# Side-chain substitutions in a nanobody directed at a GyrI-like protein

A surface that mixes oily and polar groups poses two problems at once: a binder must cover the nonpolar patches and replace the hydrogen bonds to water that it displaces. The site considered here, on a GyrI-like domain-containing protein from Bacillales, is such a surface, with aromatic, aliphatic and charged residues spread over strands, loops and helix. All structures and binding effects described here are computed, and none has been measured.

The target sequence is: MHRRLSDIPSVVSPEILLGLSYHAKLGGKGFTHYAAVKVANINKIPDHMVSLSVPKLTYAQTEHNKGQSVKHSYDNLYEWIRNEGYQENNVDGLTHFEQYPMKQDPYDTDPEFTILVPVTK

The starting binder, a 126-residue nanobody, is: QVQLQESGGGLVQAGGSLTLSCAVSGLTFSNYAMGWFRQAPGKEREFVAAIVLLFGTTYYTDSVKGRFTISRDNAKNTVFLQMNSLKPEDTAVYYCAAARYPALGVVSKEEDFDYWGQGTQVTVSS

Structure prediction before any mutation:
């Protein structure tokens, strides 16, 4: 994605890399994931890329900071969702996504990112 | 039930190469990352390398970067660690591990991995 960013017209937040995960359930047989950037409109899709439309949703979110366990960040967020009376809202199979600083080294073994899970009450 | 079984360990001279394999069985395709850890005698188990499902991105601890390569063959449910230019300090029991949460980023902490193999000994002679 970093290499191709300049090929994408109408990028809204070029400082944010999205990782979208579809059908990613614990104990499941697999999932689909995409690296993406947010665009204002779909004018022209660059070669070997696709567009995805995500409906307006409500999210539970948490910040994963450097030094923290990724497993604990996910466990805590899903526990919070359950404890607050929310349910996961997996529209079109979207289970969650992450937001990464575009400037963060993609090979960093201790990254920071935001976790977002679509929810409903 | 998830099972991880390492193979390919052994005795090798310094400067030599080995390929470790990790066969994965059970309900494993919810795993978003596979990794290798190692434990030298009298030391804590340490991170070596990981491969994540998102982009197939690979991560390495500094001491092995450029010498070790992690890869996977999804058709065979197998993860590999190609170890080149081996040094005596690479001597350890090597463990394959799996993290099953659907995180898209790298995991490198021991506590992030839910499933562990039994380990395979790698001994690098001077």
């Amino acid at each position: 994605m970093h290499r191709r960013l300049s090929d994408i017209p109408s990028v809204v937040s070029p400082e944010i890399l999205l990782g979208l995960s579809y059908h990613a359930k614990l104990g499941g047989k697999g999932f689909t994931h995409y690296a993406a950037v947010k665009v204002a409109n779909i004018n022209k899709i660059p070669d070997h890329m696709v567009s995805l439309s995500v409906p307006k949703l409500t999210y539970a979110q948490t910040e994963h900071n450097k030094g923290q366990s990724v497993k604990h960040s996910y466990d805590n967020l899903y526990e919070w969702i359950r404890n607050e009376g929310y349910q996961e809202n997996n529209v079109d199979g979207l289970t969650h996504f992450e937001q990464y600083p575009m400037k963060q080294d993609p090979y960093d073994t201790d990254p920071e990112f935001t976790i977002l899970v679509p929810v409903t009450k | 039930q998830v099972q991880l079984q390492e193979s390919g360990g052994g005795l090798v001279q310094a400067g030599g190469s080995l390929t470790l394999s990790c066969a994965v069985s059970g309900l494993t395709f919810s795993n978003y990352a596979m990794g290798w850890f190692r434990q030298a005698p009298g030391k804590e188990r340490e991170f070596v390398a990981a491969i994540v499902l998102l982009f197939g991105t690979t991560y390495y601890t500094d001491s092995v970067k450029g010498r070790f390569t992690i890869s996977r063959d999804n058709a065979k449910n197998t993860v590999f660690l190609q170890m080149n230019s081996l040094k005596p300090e690479d001597t350890a029991v090597y463990y394959c591990a799996a993290a099953r949460y659907p995180a898209l980023g790298v995991v490198s902490k021991e506590e992030d991995f839910d499933y562990w193999g039994q380990g395979t000994q790698v001994t690098v002679s001077s």

Residues are numbered sequentially along each chain, without an antibody numbering scheme. Each step alters the running best, which is at first the starting binder.

## Step 1: A103P + S108Y

Both substitutions lie in the binder's CDR3, where Ala103 grazes target Glu98 and Ser108 grazes target Thr109. Carrying A103P + S108Y, the nanobody is predicted to be a weaker binder than the running best, and the pair is dropped. No reliable pose emerges. Proline restricts the backbone and tyrosine adds bulk, so either could disturb the loop.

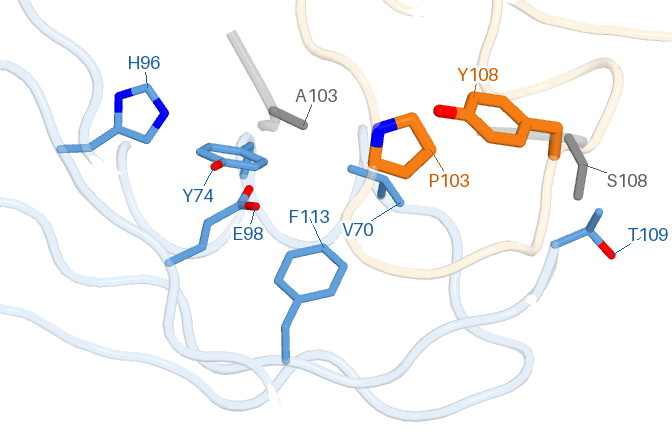
A103P + S108Y laid onto the earlier pose near target Glu98 and Thr109, with old side chains gray, new ones orange and target residues blue. These views use one predicted model apiece and draw its polar contacts as dashes; only those that persist from model to model count as bonds in the text.

## Step 2: L54R + D112W

Leu54, in the binder's CDR2, rests against target His33. Asp112, in CDR3, lies against target Val70 and hydrogen-bonds to Ser69 and the backbone of Val70 and Lys71. In the modelled complex, the L54R + D112W variant binds less favorably than the running best and is set aside. Its position on the target is uncertain. One substitution charges a nonpolar contact and the other removes a carboxylate, and their effects cannot be separated.

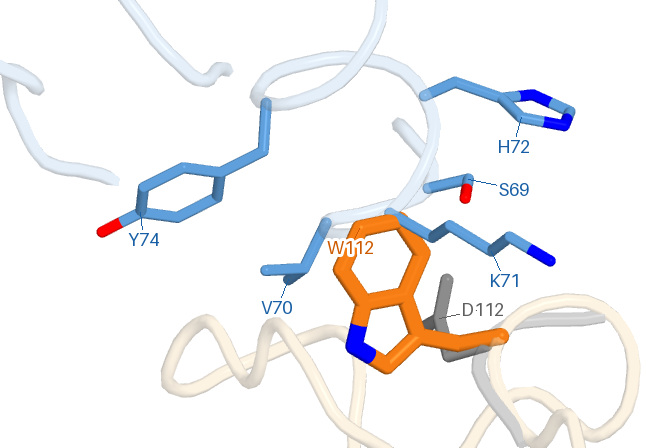
D112W laid onto the earlier pose, beside target Ser69, Val70 and Lys71.

## Step 3: T28Q + A103I

The binder's Thr28, in CDR1, has no consistent contact with the target, while Ala103 only brushes target Glu98. As far as predicted binding goes, T28Q + A103I is highly beneficial, and this variant becomes the running best. Gln28 also lacks a consistent partner, but Ile103 lightly touches target His33, Tyr74, Glu98 and Tyr100. A larger nonpolar side chain plausibly suits these aromatic surroundings, although the gain can be assigned only to the pair.

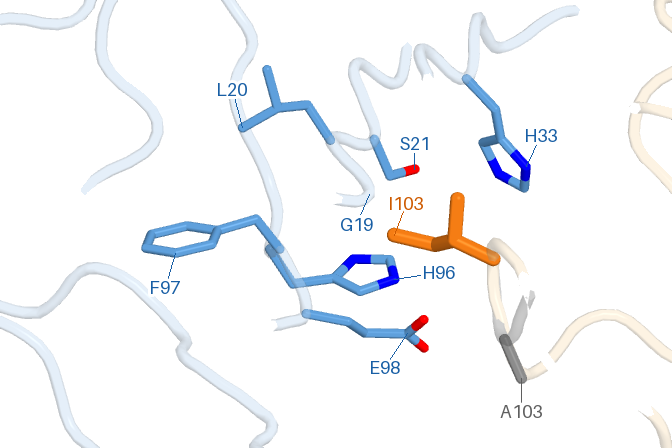
A103I, with the old binder laid onto the new pose, among target residues including His33, His96, Phe97 and Glu98.

## Step 4: F55L

Phe55, in the binder's CDR2, makes only glancing contact with target Met1 and Ala35. Taken alone, the F55L variant is expected to bind about as tightly as the running best, which is retained. Leu55 still skims Ala35, suggesting that so marginal a contact does not need an aromatic ring.

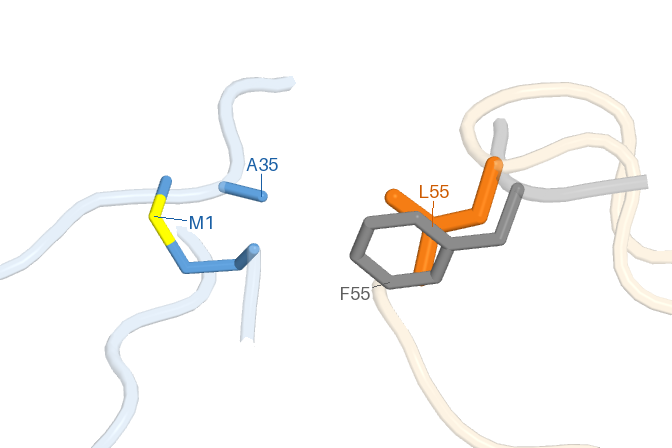
F55L beside target Met1 and Ala35.

## Step 5: D112R

The binder's Asp112 sits against target Ser69 and Val70, hydrogen-bonding to Ser69 and the backbone of Val70 and Lys71. It would seem that D112R leaves predicted affinity much lower, and it is not kept. The variant cannot be placed with confidence. Val70 and Lys71 begin a helix, where exposed backbone NH groups typically welcome a negative acceptor. Arginine, a long, positive donor, is probably ill suited to that role.

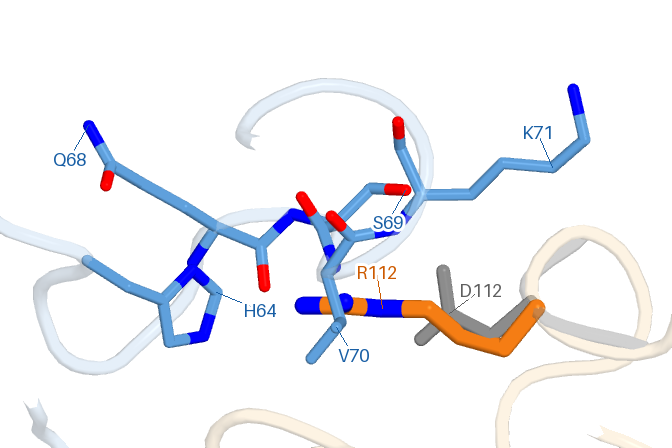
D112R laid onto the earlier pose, near target Gln68, Ser69, Val70 and Lys71.

## Step 6: Y32H + L104P

In the running best, CDR1 residue Tyr32 has no persistent target contact. Leu104, in CDR3, nestles against target Leu17, Gly19, Ala35 and Tyr100, and its backbone hydrogen-bonds to Tyr100. Carrying Y32H + L104P, the nanobody is predicted to be a far weaker binder, so the running best stands. No dependable pose is found. Proline lacks both leucine's reach and a backbone NH, which could matter against these strands, but Y32H may also contribute.

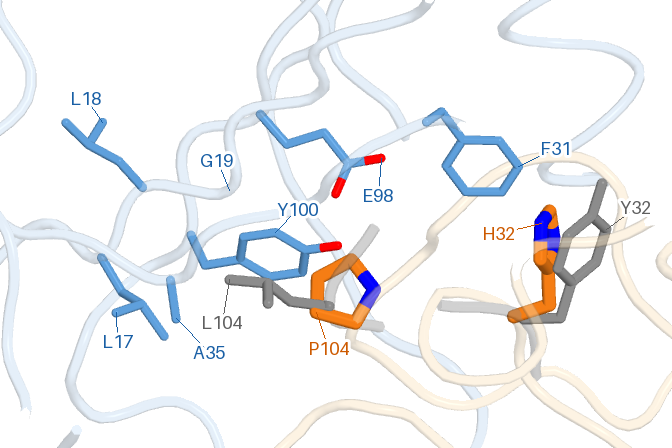
Y32H + L104P laid onto the earlier pose, with target Leu17, Gly19, Phe31, Ala35 and Tyr100.

## Step 7: I103N

The binder's Ile103 is in light contact with target His33, Tyr74, Glu98 and Tyr100. In the modelled complex, the I103N variant binds less favorably than the running best and is discarded. Asn103 brushes the same residues, along with Val70 and Phe113, but the pose shifts. Binder Tyr101 loses target Tyr74, while binder Phe47 and Ser108 gain contacts with target Thr109, and binder Phe55 with target His33. Asparagine is close to isoleucine in size, so the likely cost is partly burying a polar amide without good hydrogen-bond partners.

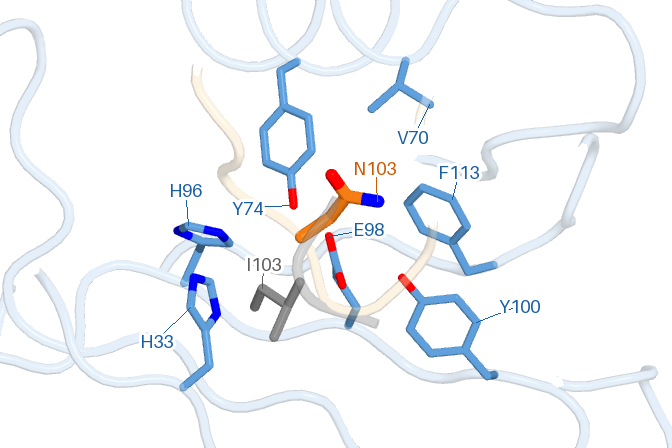
I103N among target His33, Val70, Tyr74, Glu98, Tyr100 and Phe113.

## Step 8: D112N

This substitution exchanges a carboxylate for an amide at binder Asp112, which hydrogen-bonds to target Ser69 and the backbone of Val70 and Lys71. As far as predicted binding goes, D112N is strongly detrimental and is not adopted. The binder has no well-defined pose. Because asparagine nearly preserves the shape, the negative charge and the second acceptor oxygen appear to be what matter.

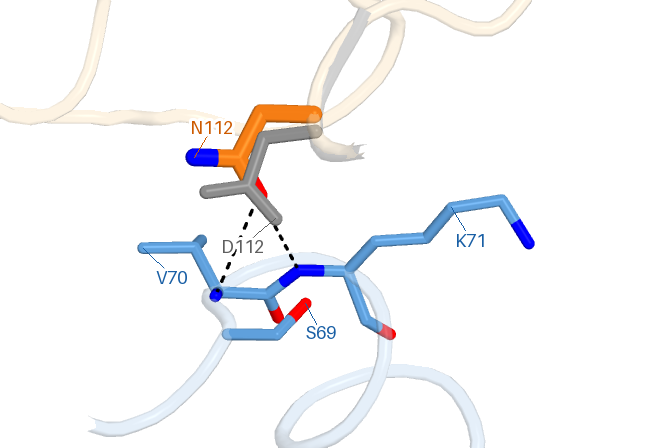
D112N beside target Ser69, Val70 and Lys71.

## Step 9: Y32L

The binder's Tyr32 touches target Phe31 in the starting design but has no steady partner in the running best. Taken alone, the Y32L variant is expected to bind much less tightly, and tyrosine stays. Leu32 likewise has no steady partner, and the only gain is a contact between binder Phe55 and target His33. These contacts do not explain the loss. The tyrosine may instead support the binder's own loops.

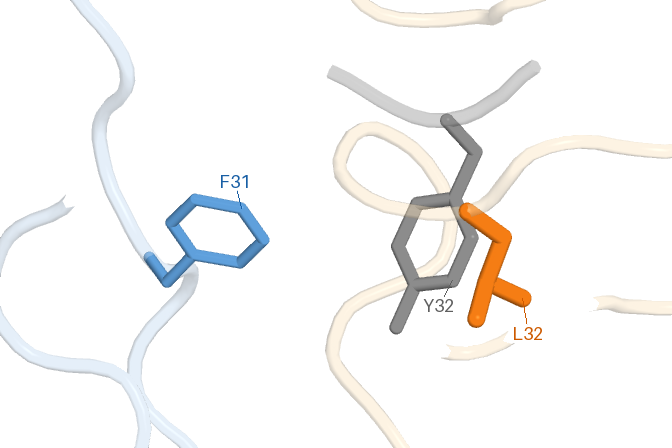
Y32L near target Phe31.

## Step 10: D112Q

Here glutamine replaces binder Asp112, the hydrogen-bond partner of target Ser69 and the Val70 and Lys71 backbone. It would seem that D112Q leaves computed affinity far lower, so the running best is unchanged. The model does not settle on a pose. A longer neutral amide apparently serves no better than a short one, consistent with a need for charge at the helix end.

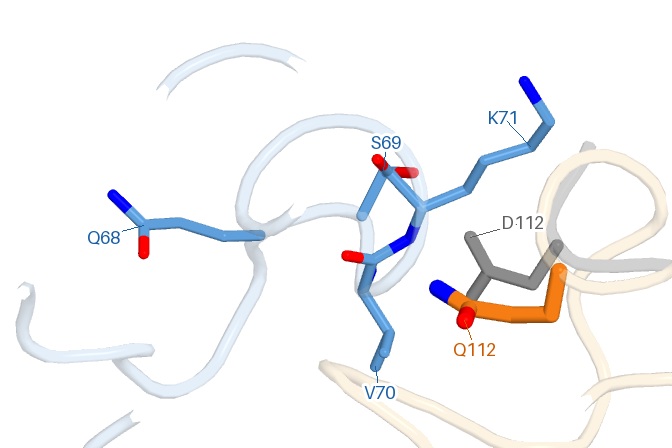
D112Q laid onto the earlier pose, near target Gln68, Ser69, Val70 and Lys71.

## Step 11: V52K

Val52, in the binder's CDR2, makes no regular contact with the target. Carrying V52K, the nanobody is predicted to be a stronger binder and becomes the running best. Lys52 makes no regular contact either, but contacts appear elsewhere. Binder Gln28 hydrogen-bonds to the backbone of target Phe31, binder Ile103 meets target Phe97, and binder Ser108 meets target Thr109. The effect is presumably indirect, perhaps through the way the loops sit together.

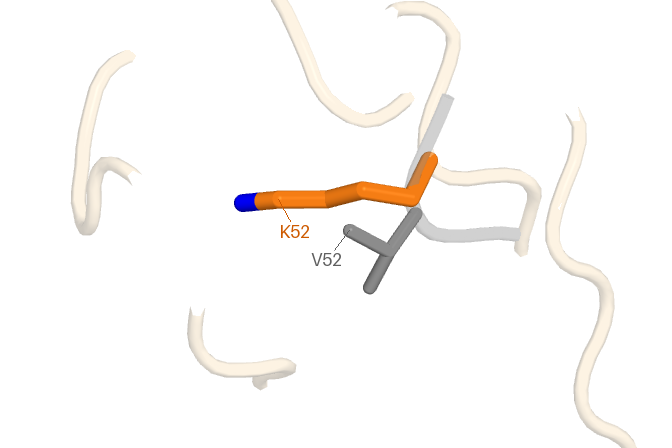
V52K, with no target residue close enough to be drawn.

## Step 12: L104F + D112S

The binder's Leu104 now lies against target Leu17, Leu18, Gly19, Ala35 and Tyr100, with backbone hydrogen bonds to Glu98 and Tyr100. Binder Asp112 retains its bonds to target Ser69, Val70 and Lys71. In the modelled complex, the L104F + D112S variant binds far less favorably than the running best and is rejected.

Phe104 keeps leucine's neighbors but loses the bond to Glu98, and Ser112 bonds only to the Val70 backbone. Binder Ile103 also loses target His96 and Phe97, and binder Gly105 loses its backbone bond to target Tyr100. The ring may push the loop off the strands while serine weakens the hold on the helix, but neither effect is isolated.

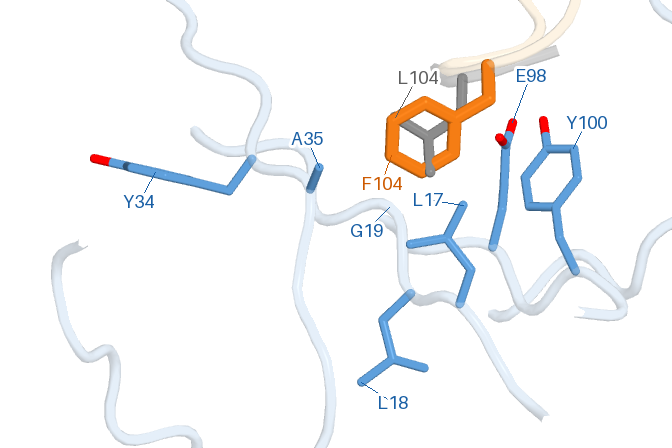
L104F among target Leu17, Leu18, Gly19, Ala35, Glu98 and Tyr100.

## Step 13: I103A + D112N

In the running best, Ile103 is closely surrounded by target Gly19, Leu20, Ser21, His33, His96, Phe97 and Glu98, and its backbone bonds to Glu98. Binder Asp112 engages target Ser69, Val70 and Lys71. As far as predicted binding goes, I103A + D112N is severely detrimental, and neither substitution is kept. No trustworthy pose results. Alanine would leave space unfilled, but D112N already causes a large predicted loss in step 8, so alanine's share is unknown.

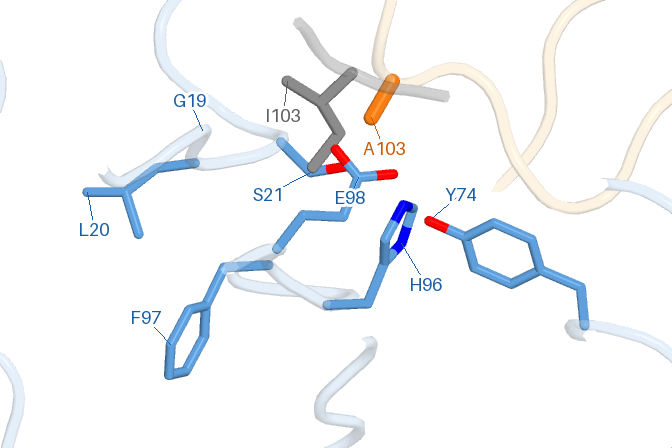
I103A with target Gly19, Leu20, Ser21, His96, Phe97 and Glu98.

## Step 14: D112N

The amide again replaces binder Asp112, partner of target Ser69, Val70 and Lys71, this time with both Lys52 and Ile103 present in the binder. Taken alone, the D112N variant is expected to bind far less tightly than the running best, and aspartate remains. The pose is again unresolved. The contacts gained with Lys52 do not appear to compensate for the missing carboxylate, whose loss could by itself account for step 13.

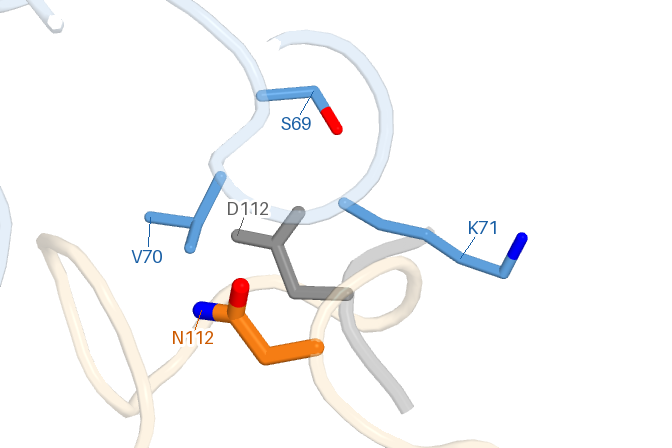
D112N laid onto the earlier pose, beside target Ser69, Val70 and Lys71.

## Step 15: Q28D

The binder's Gln28 rests on target Gly30 and hydrogen-bonds to the backbone of Phe31. It would seem that Q28D leaves predicted affinity about where it was, so glutamine is retained. Asp28 makes the same contacts, suggesting that this position tolerates differences in length and charge as long as a polar group reaches the backbone.

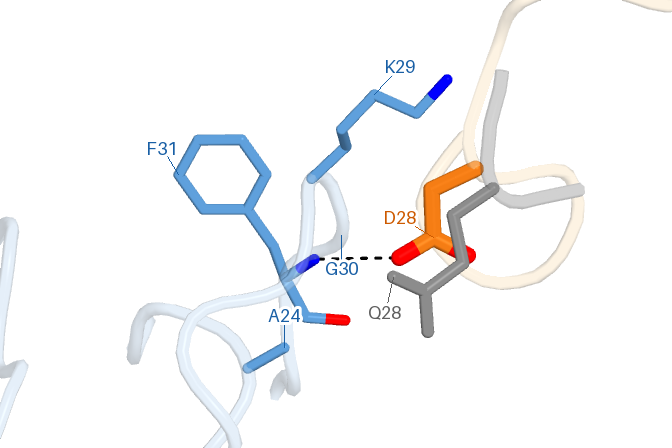
Q28D near target Lys29, Gly30 and Phe31.

## Step 16: V106Y

Val106, in the binder's CDR3, leans on Thr109 in a target loop. Carrying V106Y, the nanobody is predicted to be a much weaker binder, and the running best stands. With no credible pose, the cause is uncertain, but the tyrosine ring may be too large for the space beside this loop.

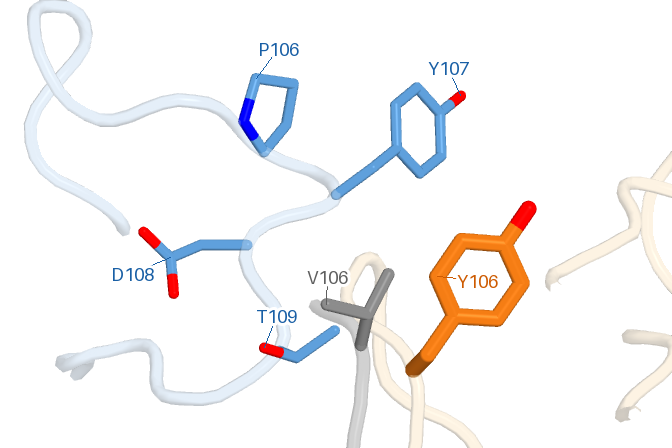
V106Y laid onto the earlier pose, near target Pro106, Tyr107, Asp108 and Thr109.

## The resulting design

The best design overall comes from step 11 and carries T28Q + V52K + A103I. It is predicted to bind far better than the starting nanobody, with moderate confidence in the modelled interface.

Its sequence is: QVQLQESGGGLVQAGGSLTLSCAVSGLQFSNYAMGWFRQAPGKEREFVAAIKLLFGTTYYTDSVKGRFTISRDNAKNTVFLQMNSLKPEDTAVYYCAAARYPILGVVSKEEDFDYWGQGTQVTVSS

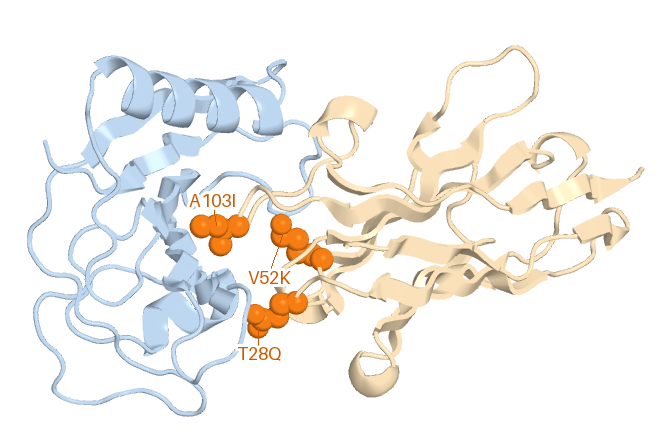
The whole final complex, with the target pale blue, the binder pale orange and the side chains that differ from the start as orange spheres.

## What the target asks of a binder

The predictions favor an interface carried by CDR3 at two places. On the target's strands, binder positions 103 and 104 appear best served by sizeable aliphatic side chains, isoleucine and leucine, with backbone hydrogen bonds to target Glu98 and Tyr100. At the start of the target's helix, binder position 112 calls for aspartate, whose carboxylate engages Ser69 and the backbone of Val70 and Lys71.

Around this core, the models favor a compact valine at binder position 106, and also tyrosine at 32 and lysine at 52 for reasons that direct contacts do not reveal. Position 28 accepts glutamine or aspartate, and position 55 phenylalanine or leucine.

The predictions argue against a neutral amide or positive side chain at 112, a polar amide at 103, leucine at 32 and a bulky ring at 106. Proline at 103 or 104 and phenylalanine at 104 also warrant caution, although each is seen only alongside another substitution.